# A minibinder against a bacterial PAP2 family phosphatase

Target, a bacterial phosphatase PAP2 family protein: MWYSTPSREEKVARLFSDGLGPVVAGSLGYLALSGKDGRDAAFDGAKALVVQGVVVTGIKKLIPIRRPYPNDYKFGTFPSGHTSTAFTMAGILGAAKPGAKTPAYVVASLVGWSRVKVRAHRWQDVAAGAVVGIVVANQFKPEKEVRGPFARLNLRF

Starting design, a 70-residue minibinder: GFDLDDPDDRRFLRALSLTTRFVHVQFILDDFDYETAPGADSPEEAEAIYDAYVDEFLDLAPQITAVLAQ

Structure prediction before any mutation:
């Protein structure tokens, strides 16, 4: 077969990988619209994203390991940057919005899966990225939950 | 909503813009393809493009932290 059309599973994986950037921006914006505590949580998220990004990119540069076949002409498999970002954002969002915690981590896990499915990373790269993201988010997460703009409108008085 | 006359909203929007670019560059580096790098006609040019993105990435980090510290 000299041409292959992406499978439905591969298309879904691409969606999670490519959609992460807009989701991160939207999550920070959503927190910022959730009052002063939400804005503080968004700033905590930005700090966390900077720290995880420098850590992950630094490791890739210092320890260049080849990616899995058929992408083994490329380096930078360890750790997964998409996975680290997704888990960092999930940790911040989950601390700020406890009702979003489980779905945020489910989405972050699917981002990790998507990186393996598209053969960009190995499972150990994803696991390491998840650990980086969880650890970094714990250093910067807000200590109290944040009410959203819609919940605050409903609470009115 | 955001109010561009509010200094705190301007500071957040600047932080959001820089952080969005930072994450975008992180994903460019995370997906970087030396064989198909735009504008590269050799491995040396591809490596130079990669290093330019690393430089941008590392320049963005202190800009973001400076805005957040205000």
């Amino acid at each position: 077969m000299w041409y292959s059309t992406p499978s439905r599973e591969e298309k879904v994986a691409r969606l999670f990988s490519d959609g992460l950037g807009p989701v991160v921006a939207g999550s920070l914006g959503y927190l910022a619209l959730s009052g002063k505590d939400g804005r503080d949580a968004a700033f905590d998220g930005a700090k966390a994203l900077v720290v995880q990004g420098v850590v992950v990119t630094g490791i890739k540069k210092l320890i260049p390991i080849r990616r899995p076949y058929p992408n083994d002409y490329k380096f930078g498999t360890f750790p997964s940057g998409h996975t680290s970002t997704a888990f960092t954002m999930a940790g911040i969002l989950g601390a700020a919005k406890p009702g979003a915690k489980t779905p945020a981590y489910v989405v972050a896990s699917l981002v990790g899966w998507s990186r393996v499915k598209v053969r960009a990373h190995r499972w150990q790269d994803v696991a390491a990225g998840a650990v980086v993201g969880i650890v970094v988010a714990n250093q910067f997460k807000p200590e109290k939950e944040v009410r959203g703009p819609f919940a605050r409108l409903n609470l009115r008085f | 909503g955001f109010d561009l006359d509010d200094p705190d909203d301007r500071r957040f929007l600047r932080a959001l813009s820089l952080t969005t670019r930072f994450v975008h560059v992180q994903f460019i580096l995370d997906d970087f393809d030396y064989e198909t790098a735009p504008g590269a006609d050799s491995p040396e040019e591809a490596e130079a493009i990669y290093d330019a993105y690393v430089d941008e990435f590392l320049d963005l980090a202190p800009q973001i932290t400076a805005v957040l510290a205000q």

The site on the target was mostly helical. It ran from a largely nonpolar stretch around Leu28, Phe43 and Val50 to a polar region around Lys60, His82 and Arg115, next to a loop carrying Tyr73 and Phe75. The binder faced it with two helices. Every structure and binding outcome described here came from computational prediction, not measurement. Each trial altered the best design so far, called the parent.

## Along the two helices

Trial 1 put threonine in place of Asp31, which formed a salt bridge with target Arg115, and arginine in place of Phe57, which lay against target Gly53 and Thr57. The pair was predicted to be highly detrimental to binding and was dropped. Thr31 only grazed Arg115, while Arg57 hydrogen-bonded to target Thr57. The lost charge pair, the lost aromatic packing or both could have been responsible.

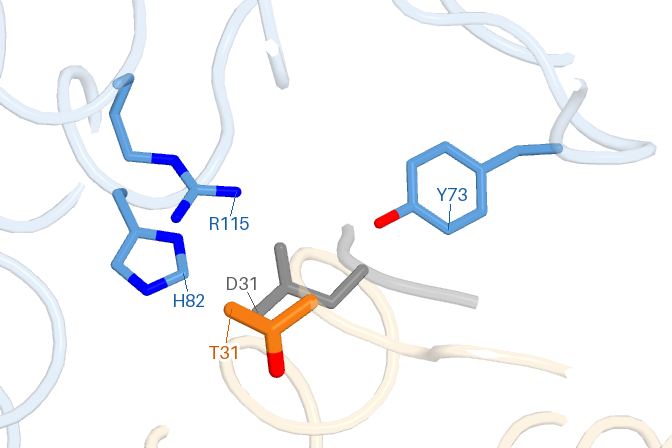
Threonine in place of Asp31 near target His82 and Arg115, with the old side chain gray, the new one orange and target residues blue. These views use one predicted model apiece and draw its polar contacts as dashes; the discussion ignores those that don't recur across predictions.

Trial 2 tried valine in place of Thr19, a helix 1 residue resting on target Ala46 and Leu49. Binding rose, per the model, and this design became the parent. Valine kept those contacts, and binder Phe12 and Leu16 gained packing on the target helix around Leu28. Exchanging a hydroxyl for a methyl probably suited these nonpolar surroundings without adding bulk.

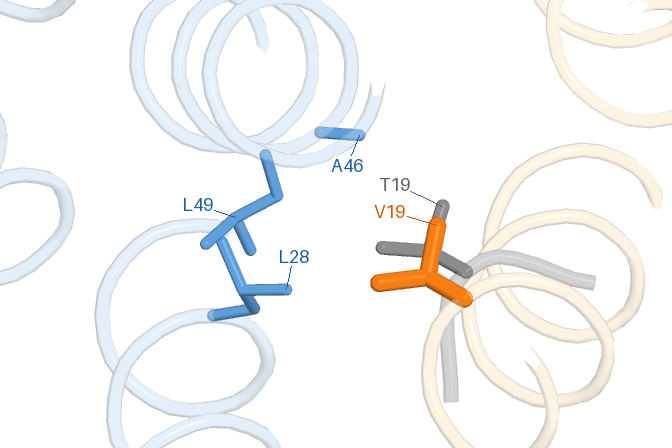
Valine in place of Thr19, with target Leu28, Ala46 and Leu49.

Trial 3 placed glutamate in place of Asp8, which brushed target Arg39, and phenylalanine in place of Leu58, which had no consistent target contact. The predictions rated the result superior to the parent, so both were kept. Glu8 remained marginal, but Phe58 reached from helix 2 to target Val54 and Thr57. The ring's longer reach was the likelier explanation, although neither change was tested alone.

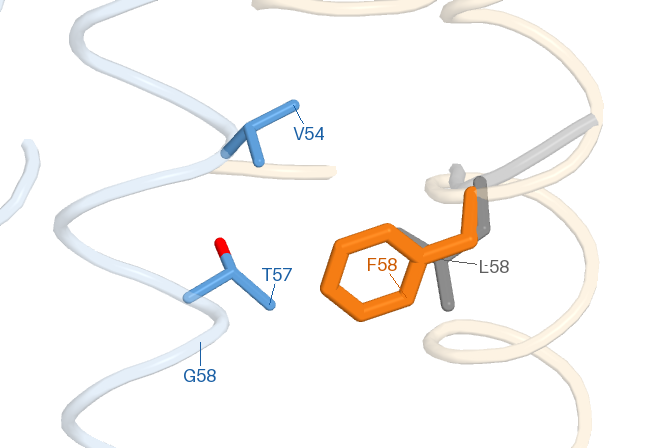
Phenylalanine in place of Leu58, with target Val54, Thr57 and Gly58.

Trial 4 introduced proline in place of Phe12, which nestled among target Leu28, Gly29, Ala32, Ala42 and Phe43, and lysine in place of Glu47, which had no stable target partner. This was predicted to be detrimental, and the parent stayed. Lys47 reached target Phe75, but Pro12 lost the ring's contacts. Proline probably left that patch uncovered and may also have disturbed helix 1.

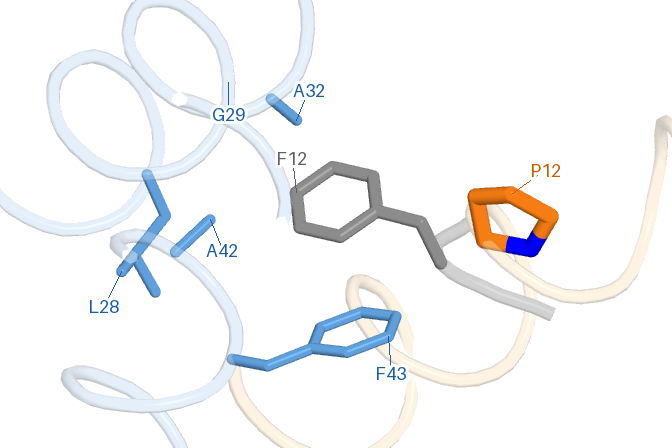
Proline in place of Phe12, with target Leu28, Ala32, Ala42 and Phe43.

## Around target His82 and Arg39

Trial 5 tried leucine in place of Asp30 and valine in place of Phe58. Asp30 formed salt bridges with target Lys60 and Arg115 and hydrogen bonds with His82, His121 and the backbone of Gly81 and His82; Phe58 covered target Val54 and Thr57. Modelled binding dropped sharply, and both were discarded. Leu30 merely leaned on Lys60 and Gly81, and Val58 lost touch with the target. A hydrocarbon could not replace the carboxylate's polar network, plausibly the larger loss.

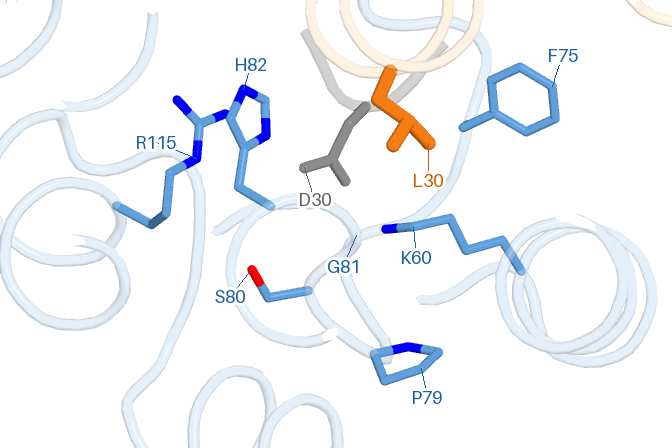
Leucine in place of Asp30, with target Lys60, Gly81, His82 and Arg115.

Trial 6 combined glutamate in place of Asp9, the salt-bridge partner of target Arg39, with tryptophan in place of Glu35, which skimmed target Tyr73. The design was computed to be on par with the parent and was not adopted. Glu9 preserved the bridge, while Trp35 found no lasting contact. Either acid apparently served at position 9.

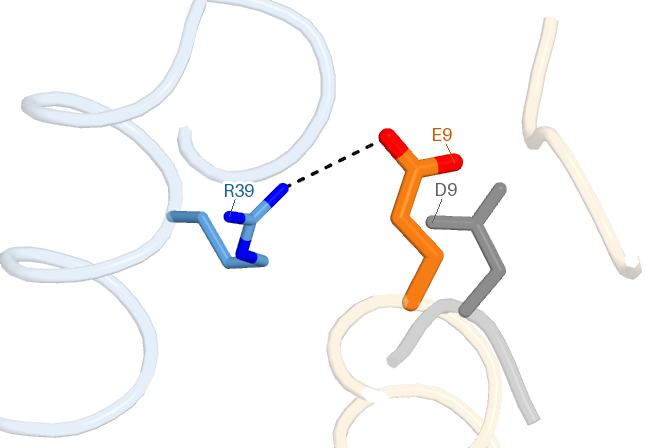
Glutamate in place of Asp9, with target Arg39.

Trial 7 put proline in place of Asp30, the centre of the polar network, and tyrosine in place of Phe57, over target Gly53 and Thr57. The pair was predicted to be severely detrimental and was set aside. Tyr57 kept its packing and added a hydrogen bond to the Gly53 backbone, but Pro30 retained only a contact with target Lys60. Losing the carboxylate, perhaps with some helix distortion, was the likely cause.

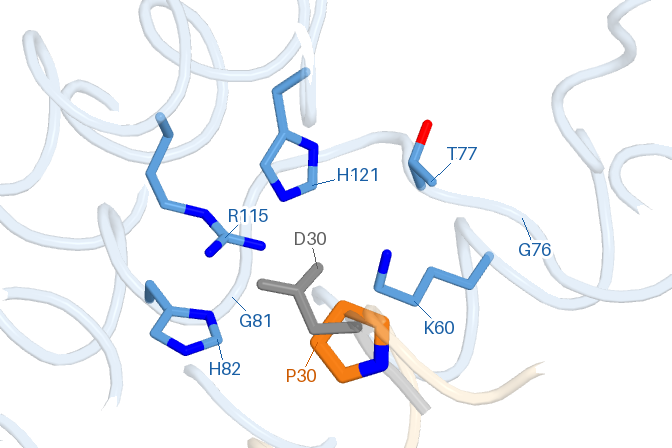
Proline in place of Asp30, with target Lys60, His82, Arg115 and His121.

Trial 8 tried tyrosine in place of Phe27, which sat against target Leu20, His82 and Thr85, and serine in place of Ala61, which lightly touched target Val50 and Val54. Binding fell steeply in the model, so neither was kept. Tyr27 held the same contacts and added target Gly21, and Ser61 remained marginal. The contacts did not explain the fall, though burying hydroxyls without partners may have been costly.

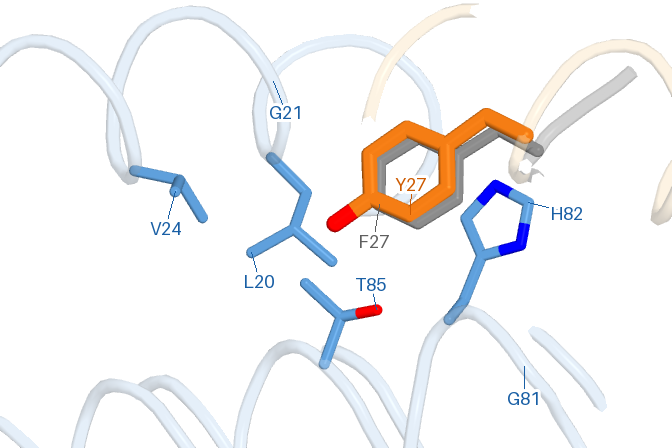
Tyrosine in place of Phe27, with target Leu20, Gly21, His82 and Thr85.

## Near target Arg115 and along helix 1

Trial 9 used lysine in place of Gly1, which grazed target Leu33, and glutamine in place of Asp31, the partner of target Arg115. The design was predicted to be far inferior, and the parent remained. Lys1 still hardly met the target, and Gln31 made only faint contacts. A neutral amide could not form the salt bridge, which probably contributed.

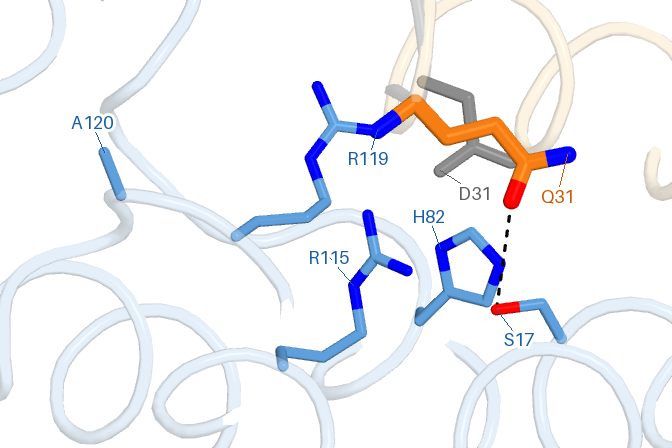
Glutamine in place of Asp31, with target Ser17, His82 and Arg115.

Trial 10 put tryptophan in place of Asp9, paired with target Arg39, and phenylalanine in place of Val19, against target Ala46 and Leu49. These changes were expected to be strongly detrimental to binding and were dropped. Trp9 lost the bridge and gained no steady contact. Phe19 reached target Leu28 while binder Leu16 lost it, suggesting that the ring crowded its neighbour. Either effect could have mattered.

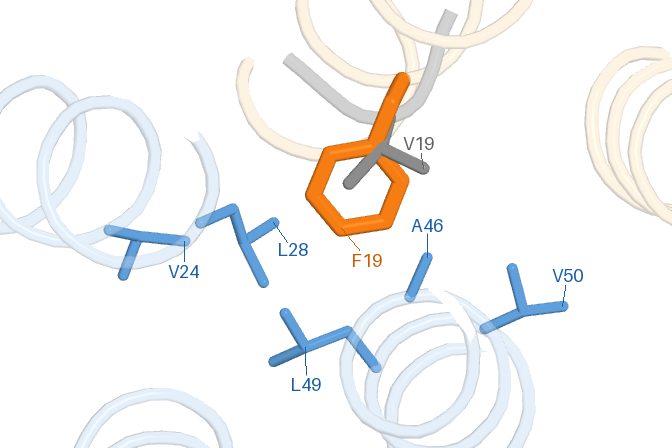
Phenylalanine in place of Val19, with target Leu28, Ala46 and Leu49.

Trial 11 tried leucine in place of Asp31, bridged to target Arg115, and glutamine in place of Phe57, lying on target Gly53 and Thr57. Predicted binding declined, and the parent was retained. Leu31 packed against target His82 and Arg115, and Gln57 hydrogen-bonded to Thr57. That packing may have softened the loss compared with trial 1, but position 57 differed too.

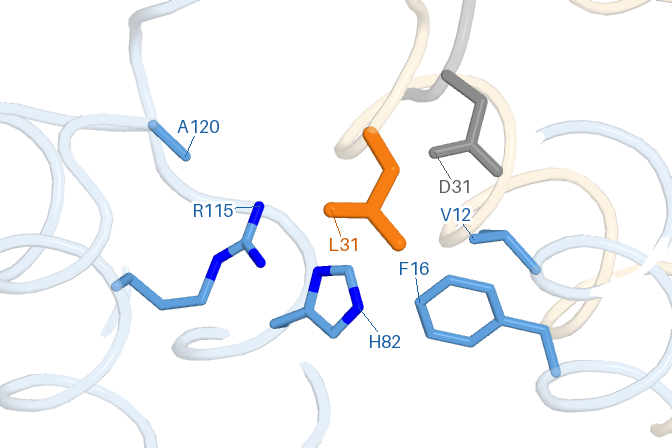
Leucine in place of Asp31, with target His82 and Arg115.

Trial 12 tested phenylalanine in place of Tyr34, which had slight contact with target Phe75. The model placed it on par with the parent, and it was not carried forward. Phe34 rested on target Lys74. The hydroxyl apparently contributed little.

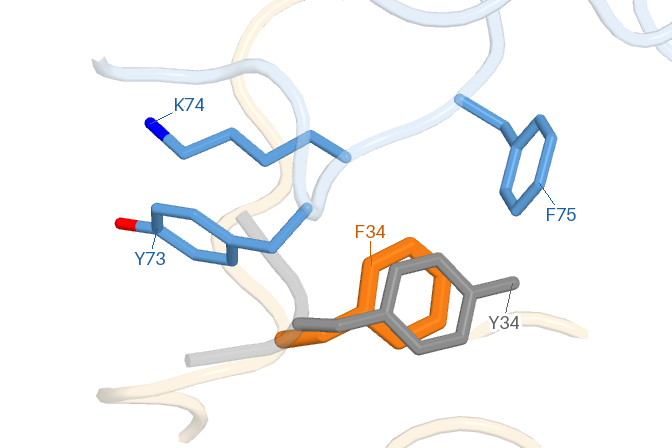
Phenylalanine in place of Tyr34, with target Tyr73, Lys74 and Phe75.

Trial 13 put glutamate in place of Asp31, the acid facing target Arg115. This was predicted to be neutral for binding, so aspartate stayed. Glu31 kept the salt bridge and hydrogen-bonded to target His82, but also approached the like-charged target Asp18, perhaps offsetting that gain. Together with the earlier trials, this suggested that charge mattered more than length here.

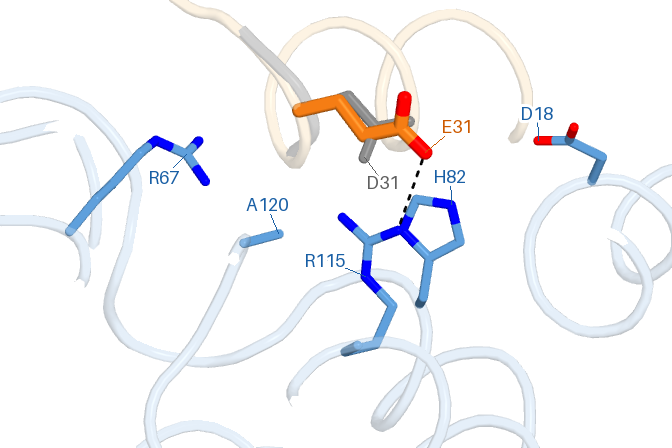
Glutamate in place of Asp31, with target Asp18, His82 and Arg115.

## The nonpolar face and the loop contacts

Trial 14 tried leucine in place of Val23, which scarcely reached target Thr85, and alanine in place of Asp33, which hydrogen-bonded to target Tyr73. Modelled binding rose, and this design became the parent. Leu23 packed among target Val24, Leu49 and Thr85, although binder Val19 lost target Ala46. Ala33 gave up the hydrogen bond, while binder Ala37 and Ala46 settled against target Phe75. Better filling at position 23, a closer fit to the loop, or both may have helped.

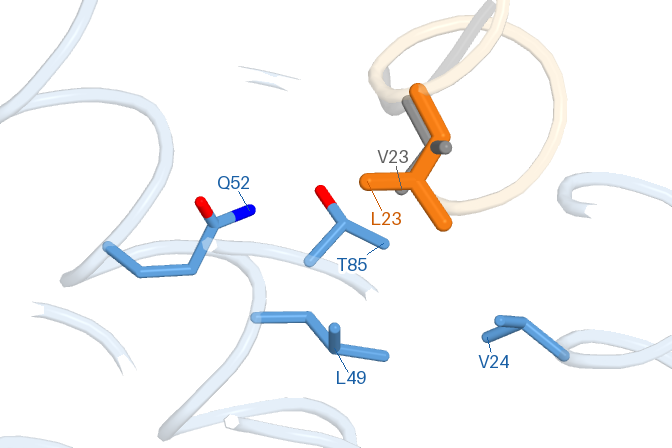
Leucine in place of Val23, with target Val24, Leu49 and Thr85.

Trial 15 revisited phenylalanine in place of Tyr34, which in the new parent lay against target Ala120. It was again predicted to be on par and was not adopted. Phe34 only brushed target Arg119. The shifting partners suggested a loosely held, peripheral position.

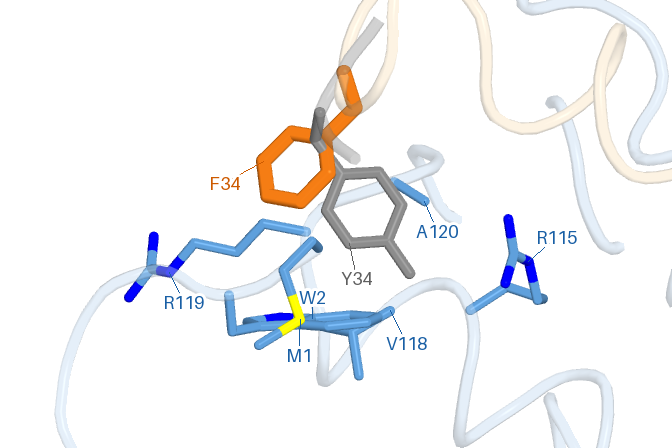
Phenylalanine in place of Tyr34, with target Arg119 and Ala120.

Trial 16 placed glutamine in place of Phe12, in the patch between target Leu28 and Phe43, and glutamine in place of Asp31, paired with target Arg115. The combination was predicted to be detrimental and was discarded. Gln12 touched only target Arg39 and Phe43, and Gln31 lost the salt bridge. Both losses plausibly contributed. The decline was smaller than in trial 9, which also carried Gln31, so that change alone probably did not set the size of either.

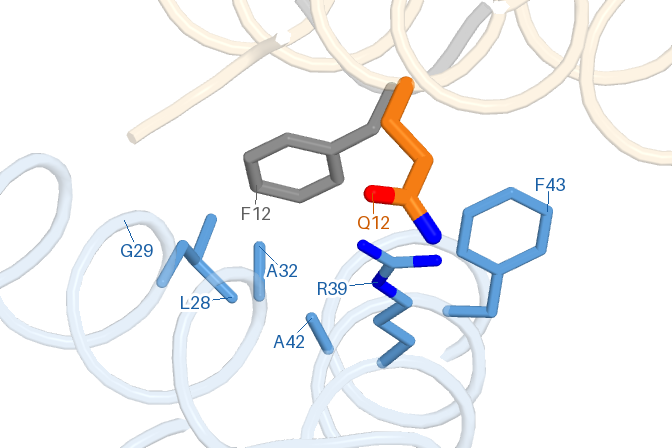
Glutamine in place of Phe12, with target Leu28, Ala32, Arg39 and Phe43.

## The whole interface

The best design came from trial 14 and carried Glu8, Val19, Leu23, Ala33 and Phe58. It was predicted to bind far better than the starting design, with a confidently modelled interface.

Final design: GFDLDDPEDRRFLRALSLVTRFLHVQFILDDFAYETAPGADSPEEAEAIYDAYVDEFFDLAPQITAVLAQ

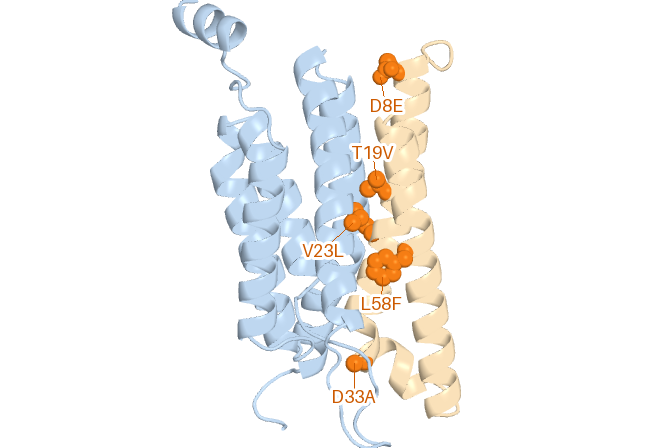
The final complex, with the target pale blue, the binder pale orange and side chains that differ from the start as orange spheres.

The predictions favored an acidic anchor flanked by well-fitted nonpolar packing. Binder Asp30 engaged target Lys60, His82, Arg115 and His121, supported by aspartate or glutamate at position 31 for target Arg115 and at position 9 for target Arg39. On the nonpolar surfaces, the favored designs had phenylalanine at binder positions 12, 27, 57 and 58, a compact valine at 19 and leucine at 23, while position 34 accepted tyrosine or phenylalanine. Since most changes came in pairs, many of these preferences were inferred. The predictions argued against removing those acids, putting proline in helix 1, adding a bulky ring at 19, or introducing polar groups where phenylalanine already packed against the target.